The target is a PqqD family peptide modification chaperone from Cyanophyceae, possibly one domain of it.

Target sequence: MSVLKAAPAITVDSTVVCIGNQVSSSLEDGAVLLDLDSGVYYGLNSIGFYIWTLMKSPIRIGHLLSCLLEDYEVDPQVCEQEVLDLARSLASEGLIQVVTEACP

Starting nanobody, numbered sequentially along the chain: QVQLQESGGGLVQPGGSLRLSCAASGRTSSIKGMSWFRQAPGKEREFVATAGRSFGLTFYADSVQGRFTVSRDNAKNTVYLQMNSLKPEDTAVYYCAISERPGTKGNPDYWGQGTQVTVSS

Backbone model:
């Protein structure tokens, strides 16, 4: 039996990766994910799905932000906050995790 | 504090549609998730759908996937639930709920008073 402990806060220095089993289906302007373990359906717009695909391999949030800023015309400050919000939401749903042994 | 105002409930026949709205007012700057739950008579309150703040993030219960669409207008702090192909088992009081934490479909911080949706012949 493990003691419940607080998960580390997700920051730009965190490395994250998708976990579990999901099936995705592309839509006109985004994607639908089905998490096979929980049976819950998730929707994401095109940029959100792009972020999800980047998280298929371990990725530092800061690197993810650099990819977005190269590929999309977005305000960097807004992009950082929105990416952090998305990552924290996905982690709380059990769809991604922080990799604690990833060192640069 | 945050106040929630639901609207749009009513009586509809099977196969019909309704659109629910819920506007949040007060201290709205920290709103992360805006959600819908429902409770049928004699049953536990159950999750229906959540609209996350960013990147079009949405969550749906299996029982409503493909029939219901949740959306939000961040400028108006309003969440909507478009309910199509309604069935008698969708009859319930629908509650608007908000969370100040990301992705928390089961742990809202504030609840509305509810609006009745009745699907009956």
């Amino acid at each position: 039996m493990s003691v419940l402990k607080a998960a580390p806060a997700i920051t730009v220095d965190s490395t994250v990766v998708c976990i579990g089993n999901q099936v995705s289906s592309s839509l006109e302007d985004g994607a639908v994910l089905l998490d096979l373990d929980s049976g819950v359906y998730y929707g994401l717009n095109s940029i959100g799905f792009y972020i999800w695909t980047l998280m298929k391999s371990p990725i530092r949030i800061g690197h993810l932000l650099s990819c977005l800023l190269e590929d999309y015309e977005v305000d960097p400050q807004v992009c950082e906050q929105e990416v952090l919000d998305l990552a924290r939401s996905l982690a709380s749903e059990g769809l991604i995790q922080v990799v604690t042994e990833a060192c640069p | 504090q945050v106040q929630l105002q639901e609207s749009g409930g009513g009586l509809v026949q099977p196969g019909g549609s309704l659109r629910l709205s819920c506007a949040a007012s007060g201290r709205t700057s920290s709103i992360k998730g805006m959600s819908w739950f429902r409770q049928a008579p004699g049953k536990e309150r159950e999750f229906v759908a959540t609209a996350g703040r960013s990147f079009g993030l949405t969550f749906y219960a299996d029982s409503v996937q493909g029939r219901f669409t949740v959306s939000r207008d961040n400028a108006k702090n309003t969440v909507y639930l478009q309910m199509n192909s309604l069935k008698p088992e969708d009859t319930a009081v629908y509650y608007c709920a908000i969370s100040e934490r990301p992705g928390t479909k089961g742990n809202p911080d504030y609840w509305g008073q509810g609006t009745q949706v009745t699907v009956s012949s």

All structures and outcomes here were predicted by a model, and none has been tested at the bench.

The first step was Ser54→Pro/Gly56→Pro/Thr58→His, in the binder's CDR2. Ser54 had rested against the target's Glu82, Gly56 had grazed target residues 43–45, and Thr58 had hydrogen bonded to the backbone of the target's Gly43. The model rated the variant much less likely to bind and could not place it reliably. Proline restricts the backbone and lacks an amide hydrogen, so it may have disturbed a loop that paired with the target's main chain.

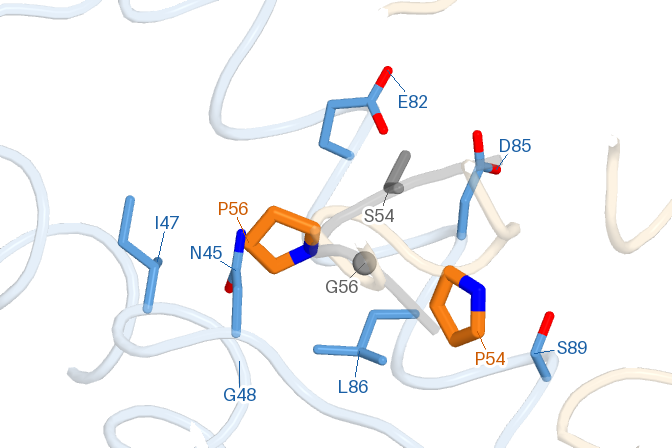
Ser54→Pro/Gly56→Pro near the target's Asn45, Glu82 and Leu86, with old side chains gray, new ones orange and target residues blue. The close-ups each come from a single predicted structure, whose polar contacts are dashed; a bond that most other predictions lack is treated as absent in the text.

Next came Ser54→Arg/Phe55→Asp/Gly56→Tyr. Flanked by the smaller contacts of Ser54 and Gly56, Phe55 had nestled among the target's helical residues Ile47, Gly48, Ile51, Glu82, Val83 and Leu86, with a backbone bond to Asn45. Predicted binding became far less likely, with no dependable pose. A carboxylate in that mostly greasy pocket is an obvious suspect, although the bulkier neighbors could also have contributed.

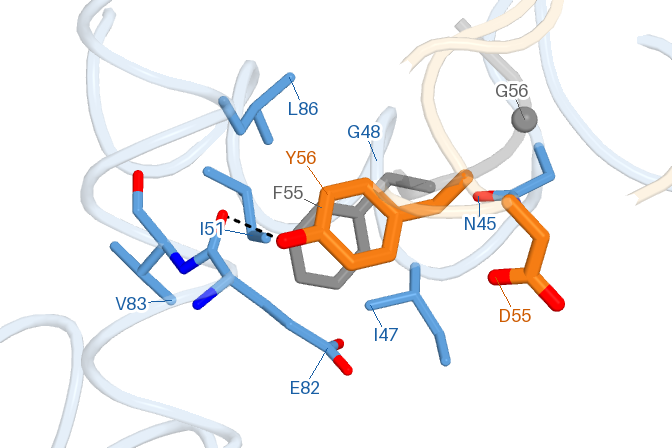
Phe55→Asp/Gly56→Tyr beside the target's Ile47, Ile51, Val83 and Leu86.

Leu57→His changed a CDR2 side chain that had lain against the target's Leu44 and Leu86. This design was less likely to bind, by the model, and its position on the target was uncertain. A polar imidazole was probably a poor partner for leucines.

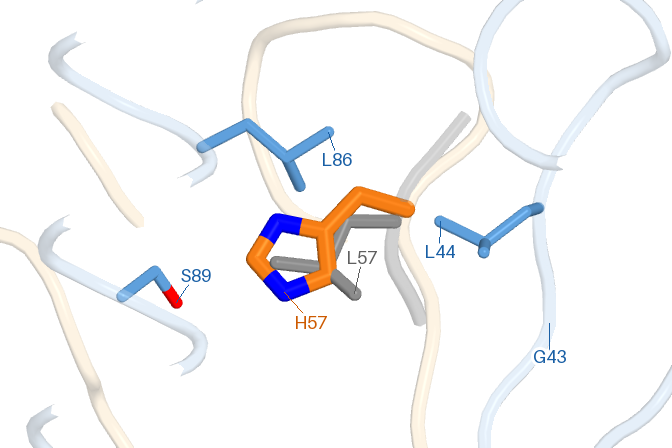
Leu57→His with the target's Leu44 and Leu86.

Phe55→Arg replaced just the ring that sat between the target's Ile47, Ile51, Val83 and Leu86. The modelled chance of binding fell steeply, and no convincing complex emerged. Arginine might have reached the target's nearby Glu82, but burying a charge and giving up aromatic packing presumably cost more than that could repay.

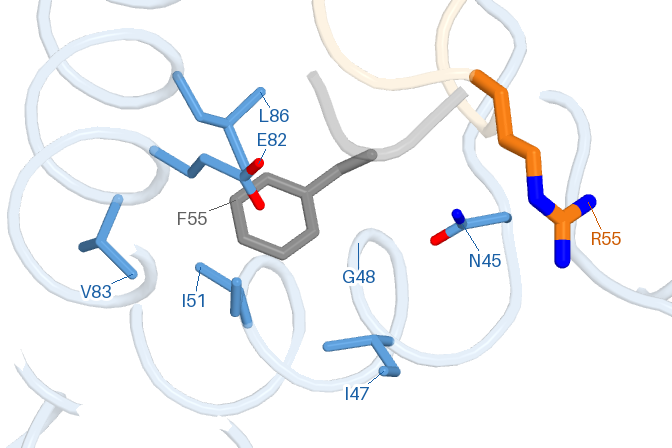
Phe55→Arg, overlaid on the parent's pose, among the target's Ile47, Ile51, Glu82 and Leu86.

Phe59→Leu altered the far end of CDR2, where the ring had touched the target's Tyr42 and Glu93. The model found this much more likely to bind, and it became the parent. Leucine kept those contacts and added the target's Val40. A smaller, nonplanar side chain may have fitted more comfortably against this strand.

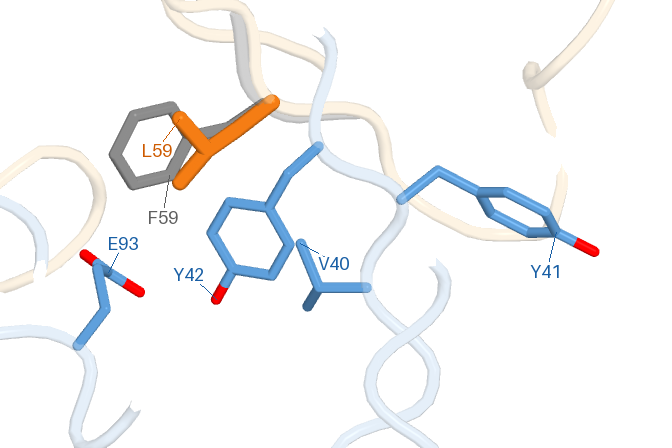
Phe59→Leu next to the target's Val40, Tyr42 and Glu93.

Leu57→Met was a conservative swap at the contact with the target's Leu44 and Leu86. Binding was predicted to be much less likely than for the parent. Methionine still touched Leu44 and reached the target's Tyr42 and Ser89, but lost Leu86. Being hydrophobic was apparently not enough, and leucine's branched shape may have been what bridged the strand and the helix.

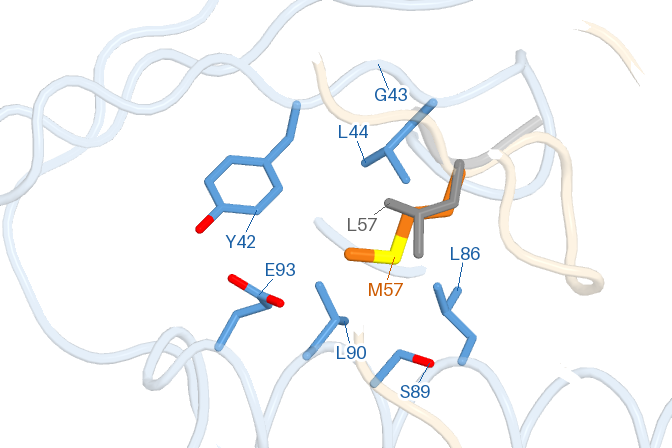
Leu57→Met amid the target's Tyr42, Leu44, Leu86 and Ser89.

Leu57→Thr/Thr58→Gln/Gly103→Ser combined that leucine site, the threonine bonded to the target's Gly43, and a CDR3 glycine that had brushed the target's Ser92 and Glu93. The result was far less likely to bind, according to the model, which settled on no clear arrangement. Threonine is shorter and more polar than leucine and may have left the hydrophobic patch poorly covered, though the swaps cannot be separated.

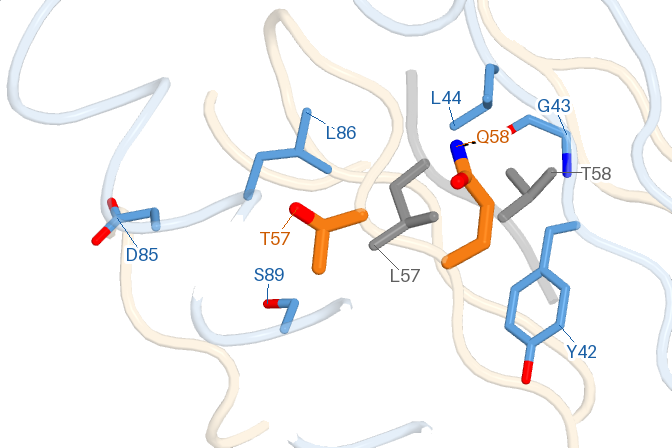
Leu57→Thr/Thr58→Gln along the target's Gly43, Leu44 and Leu86.

Phe55→Trp/Leu57→Trp/Pro102→Asn changed the binder's pocket ring, its neighbor on the target's Leu44 and Leu86, and a CDR3 proline that had leaned on the target's Arg88. The predicted likelihood of binding dropped sharply, leaving no trustworthy pose. The indoles may have been too large to let CDR2 lie against the target, and losing proline could have loosened CDR3.

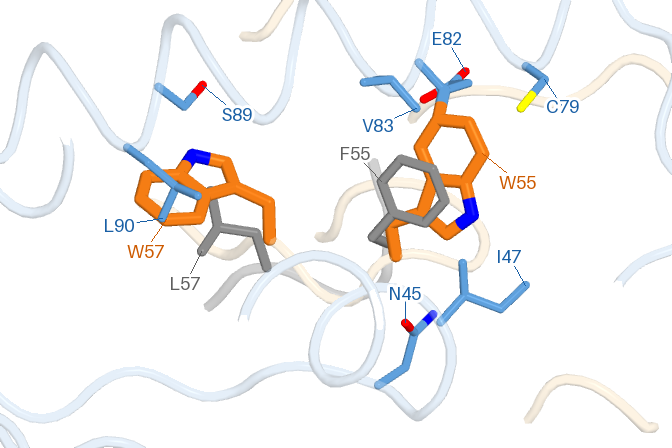
Phe55→Trp/Leu57→Trp near the target's Ile47, Val83 and Leu90.

Gly106→Glu fell on a CDR3 residue with no lasting contact with the target. By the model, the variant was much less likely to bind, and it could not be docked with confidence. The contacts do not explain this; an effect on the loop's shape in this parent is one possibility.

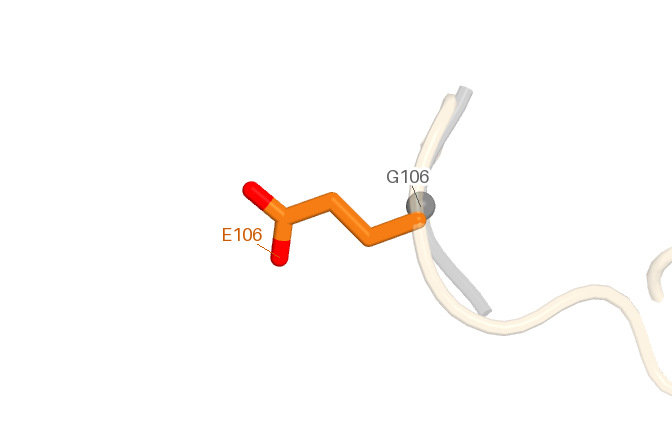
Gly106→Glu, overlaid on the parent's pose, with no target residue near enough to show.

Phe55→Ile/Gly56→Ser/Gly103→Lys replaced the ring in the target's helical pocket and two glycines, which had skimmed the target near Asn45 and Glu93 respectively. Binding again looked far less likely to the model, and the placement was unreliable. Isoleucine is hydrophobic but may not fill the space of a phenyl ring, and either glycine might have needed its backbone freedom.

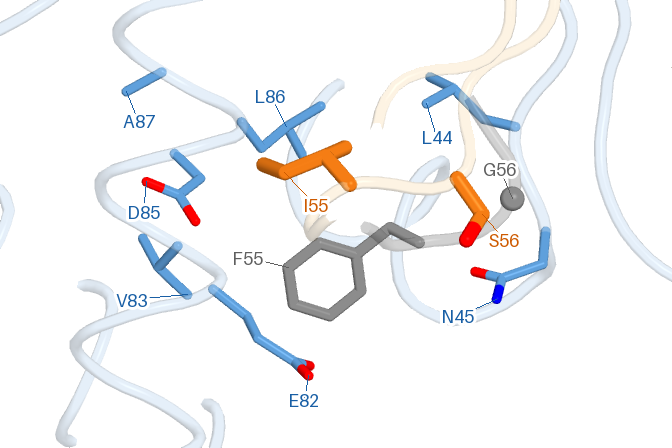
Phe55→Ile/Gly56→Ser, overlaid on the parent's pose, by the target's Asn45, Val83 and Leu86.

Ser54→Gly removed the small side chain that had met the target's Glu82. The model judged the design much less likely to bind and gave no firm pose. So modest a contact hardly accounts for that, though added flexibility beside the binder's Phe55 may have mattered in this version of the loop.

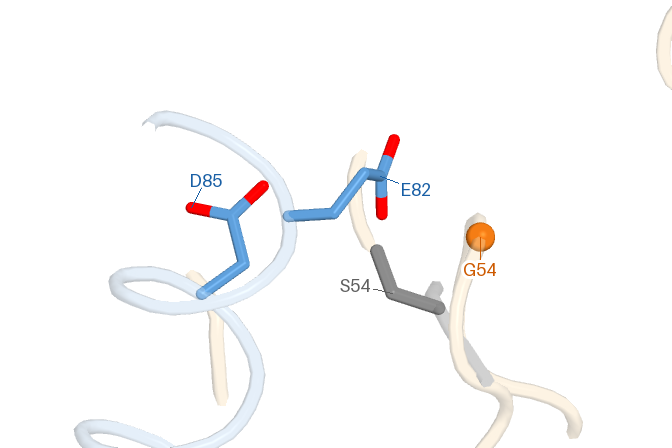
Ser54→Gly facing the target's Glu82 and Asp85.

Arg53→Gly/Thr104→Phe/Lys105→Ala involved both loops. Arg53 had only grazed the target's Asp85, while Thr104 had hydrogen bonded to the target's Glu93, and Lys105 had formed a salt bridge with Glu93 and touched Val40. The modelled prospect of binding was much lower, and the nanobody shifted position. Phe104 skimmed target residues 41–43, Gly53 brushed Asn45, and Ala105 made no lasting contact. The binder's Ser54 gained hydrogen bonds, but the Lys32 bridge to the target's Asp85, Leu57's packing on Leu86 and Thr58's main-chain pairing with Gly43 were lost. Removing both CDR3 partners of Glu93 together plausibly released that end of the interface.

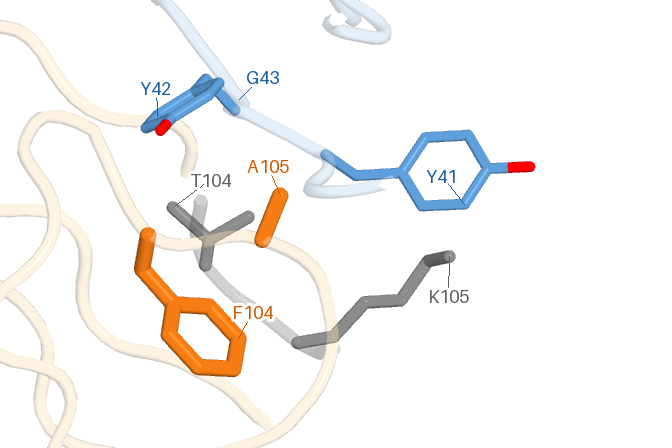
Thr104→Phe/Lys105→Ala by the target's Tyr41, Tyr42 and Gly43, with the parent overlaid on the new pose.

Gly52→Leu/Ser54→Gly/Leu59→Gly redistributed bulk across CDR2. Gly52 had made no regular contact, Ser54 had touched the target's Glu82, and Leu59 had covered the target's Val40, Tyr42 and Glu93. This combination was more likely to bind, by the model, and took over as the parent. Leu52 now packed against Glu93, while the new glycines made only glancing contacts. The binder's Arg53 settled against the target's Asp85 and gained a backbone hydrogen bond with Ser89, and Phe55 added one with Asn45. Salt bridges from the binder's Lys32 and Lys105 were lost, as was Lys105's contact with Val40. Leu52 may have used room freed at position 59, but no single swap can be credited. Gly54, so costly alone, was tolerated in this company.

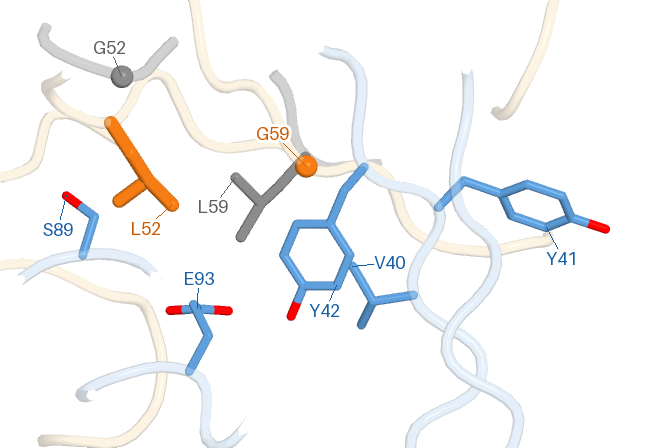
Leu59→Gly/Gly52→Leu against the target's Val40, Tyr42, Ser89 and Glu93.

Leu52→Phe/Leu57→Arg/Gly59→Ala followed. Leu52 had been on the target's Glu93, Gly59 had hovered over target residues 40–42, and Leu57 had by now spanned the target's Tyr42, Leu44, Leu86 and Leu90. The model made binding far less likely. Arg57 kept Leu44 and Leu86 and hydrogen bonded to Ser89, but lost Tyr42 and Leu90. Ala59 touched Tyr42, and Phe52 scarcely reached Ser89. The binder's Lys32 regained its bridge to Asp85, while Arg53 lost its packing there and its bond to Ser89, and Phe55 lost a bond to Glu82. The new polar contacts probably could not make up for poorer packing.

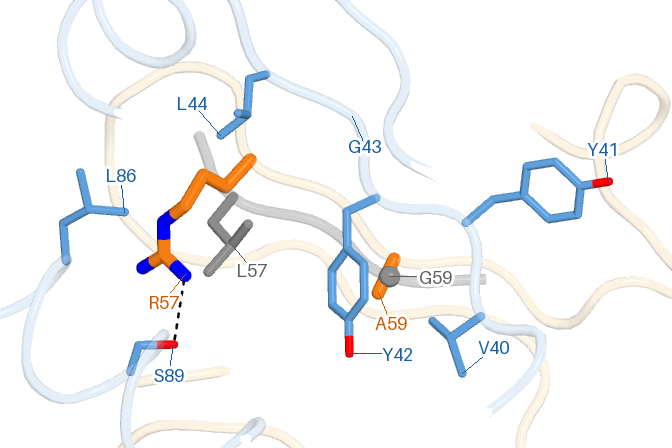
Leu57→Arg/Gly59→Ala near the target's Tyr42, Leu44, Leu86 and Ser89.

Thr104→Arg/Lys105→Ala/Gly106→Glu rewrote a stretch of CDR3. Thr104 had hydrogen bonded to the target's Glu93, Lys105 had only rested against it, and Gly106 had stayed clear of the target. The predicted chance of binding rose, making this the new parent. Arg104 retained the backbone hydrogen bond and formed a salt bridge with Glu93, and the binder's Leu52 picked up the target's Ser89. Neither Ala105 nor Glu106 held a contact. Restoring a positive partner for Glu93 is a reasonable explanation, although it was not tested alone. Glu106, previously harmful by itself, was accommodated here.

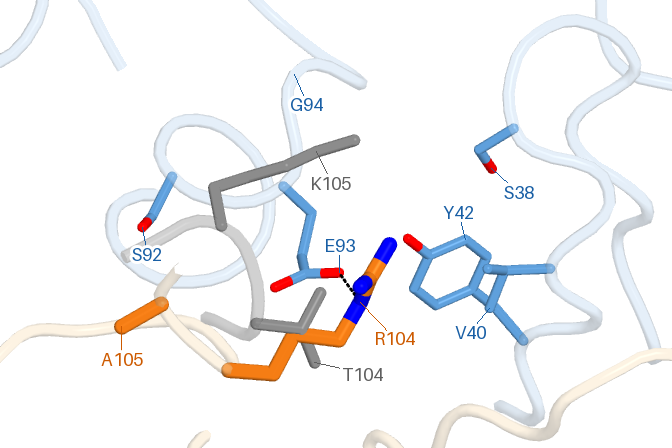
Thr104→Arg/Lys105→Ala near the target's Tyr42, Ser92 and Glu93.

Phe55→Val shortened the side chain that had packed against the target's Ile47, Gly48, Ile51, Glu82, Val83 and Leu86. The variant came out much less likely to bind in the model. Valine kept backbone hydrogen bonds to Asn45 and Glu82 but no longer reached Ile51 or Val83, and the binder's Thr58 lost a bond to the target's Gly43. This suggests that the pocket had to be filled to its full depth.

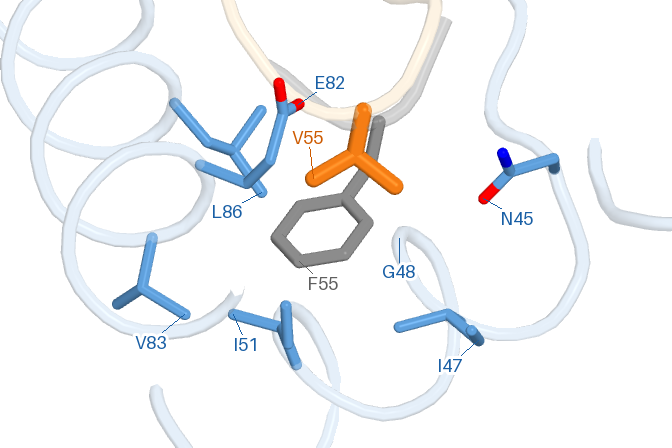
Phe55→Val among the target's Ile47, Ile51, Val83 and Leu86.

Gly56→Val/Leu57→Phe/Thr58→Lys replaced the run of CDR2 along the target's strand. Gly56 had passed close to the target's Gly43 and Asn45, Leu57 had filled the patch around Leu44, and Thr58 had bonded to Gly43. Modelled binding was far less likely, with no credible pose. Extra bulk throughout this segment probably kept the two backbones from pairing.

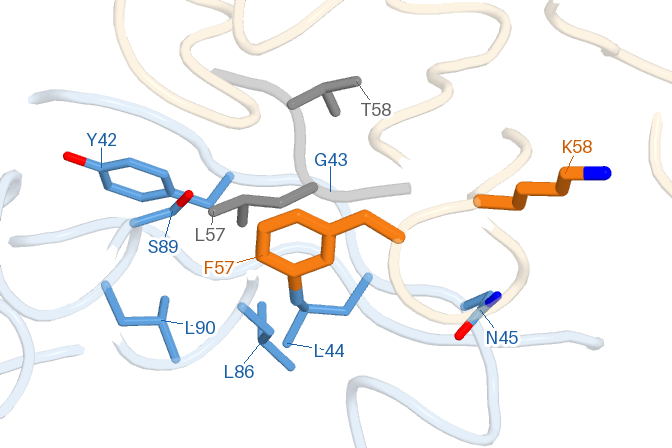
Leu57→Phe/Thr58→Lys beside the target's Gly43, Leu44, Leu86 and Leu90.

Gly54→Glu/Gly56→Val/Gly103→Ala added side chains at three binder glycines. They had lightly touched the target around Asp85, Asn45 and Ser92, in that order. The model considered the design much less likely to bind and could not position it securely. Glu54 would have faced the target's acidic Glu82 and Asp85, and valine may have strained the turn, but either explanation is tentative.

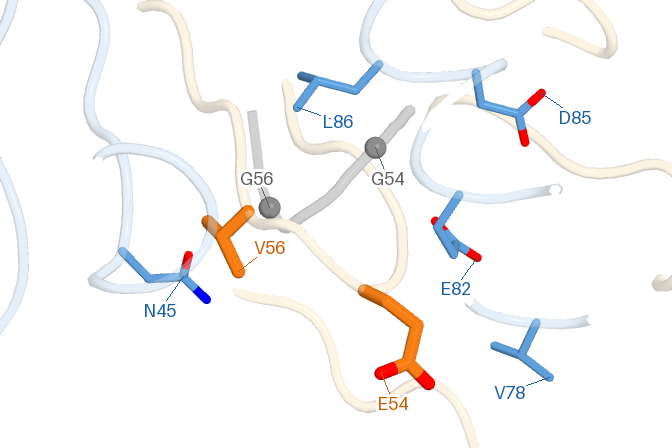
Gly56→Val/Gly54→Glu near the target's Asn45, Glu82 and Asp85.

Arg53→Trp/Gly54→Arg/Arg104→Lys changed the arginines salt bridged to the target's Asp85 and Glu93, along with the glycine near its Glu82. The computed likelihood of binding fell a long way, and no stable placement was found. Tryptophan could not replace the charge facing Asp85, Arg54 may have crowded the loop, and lysine offers a different hydrogen bonding geometry from arginine. Which mattered most is unknown.

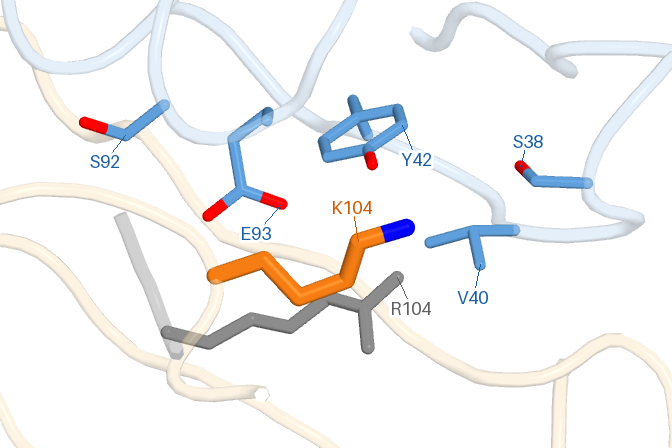
Arg104→Lys near the target's Tyr42, Ser92 and Glu93.

The best design overall was the parent established by Thr104→Arg/Lys105→Ala/Gly106→Glu, which also carried Gly52→Leu/Ser54→Gly and Phe59→Gly, the last by way of leucine. By the model, it was much more likely to bind than the starting nanobody, and its interface was predicted with confidence.

Final sequence: QVQLQESGGGLVQPGGSLRLSCAASGRTSSIKGMSWFRQAPGKEREFVATALRGFGLTGYADSVQGRFTVSRDNAKNTVYLQMNSLKPEDTAVYYCAISERPGRAENPDYWGQGTQVTVSS

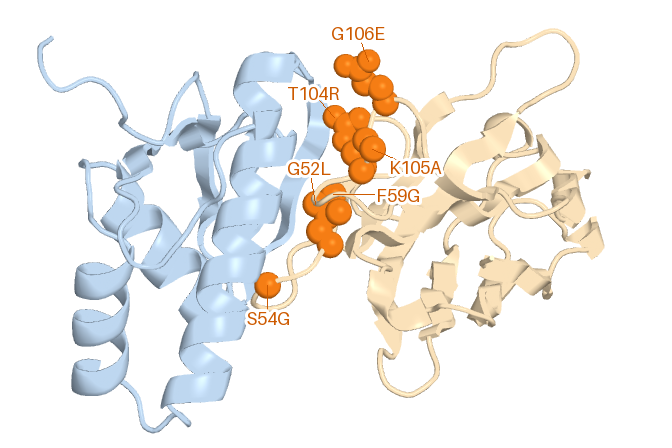
The whole final complex, with the target pale blue, the binder pale orange and side chains that differ from the start as orange spheres.

For this target, the predictions favor a hydrophobic CDR2 core of closely matched shape. Binder position 55 preferred phenylalanine, reaching the target's Ile51 and Val83, and position 57 preferred leucine across the target's Tyr42, Leu44, Leu86 and Leu90. Around them, the binder's Phe55, Thr58 and Tyr60 paired their backbones with the target's Asn45, Gly43 and Tyr41. The framework added support, with the binder's Phe47 on the target's Val40 and its Asp62 and Gln65 on Tyr41.

At the edges, the model favored arginines at binder positions 53 and 104, opposite the target's Asp85 and Glu93, with Pro102 against the target's Arg88. Position 59 did better with leucine than phenylalanine, and with glycine when Leu52 and Gly54 came along.

The predictions argue against charged, polar or differently shaped side chains at binder positions 55 and 57, and against stripping the target's Glu93 of its polar partners. Keeping Gly56, Thr58 and Gly103 looks prudent, though they were only ever changed alongside other residues. Gly54 and Glu106 each hurt alone yet appeared in improved combinations, so they are best judged together with the rest of their loops.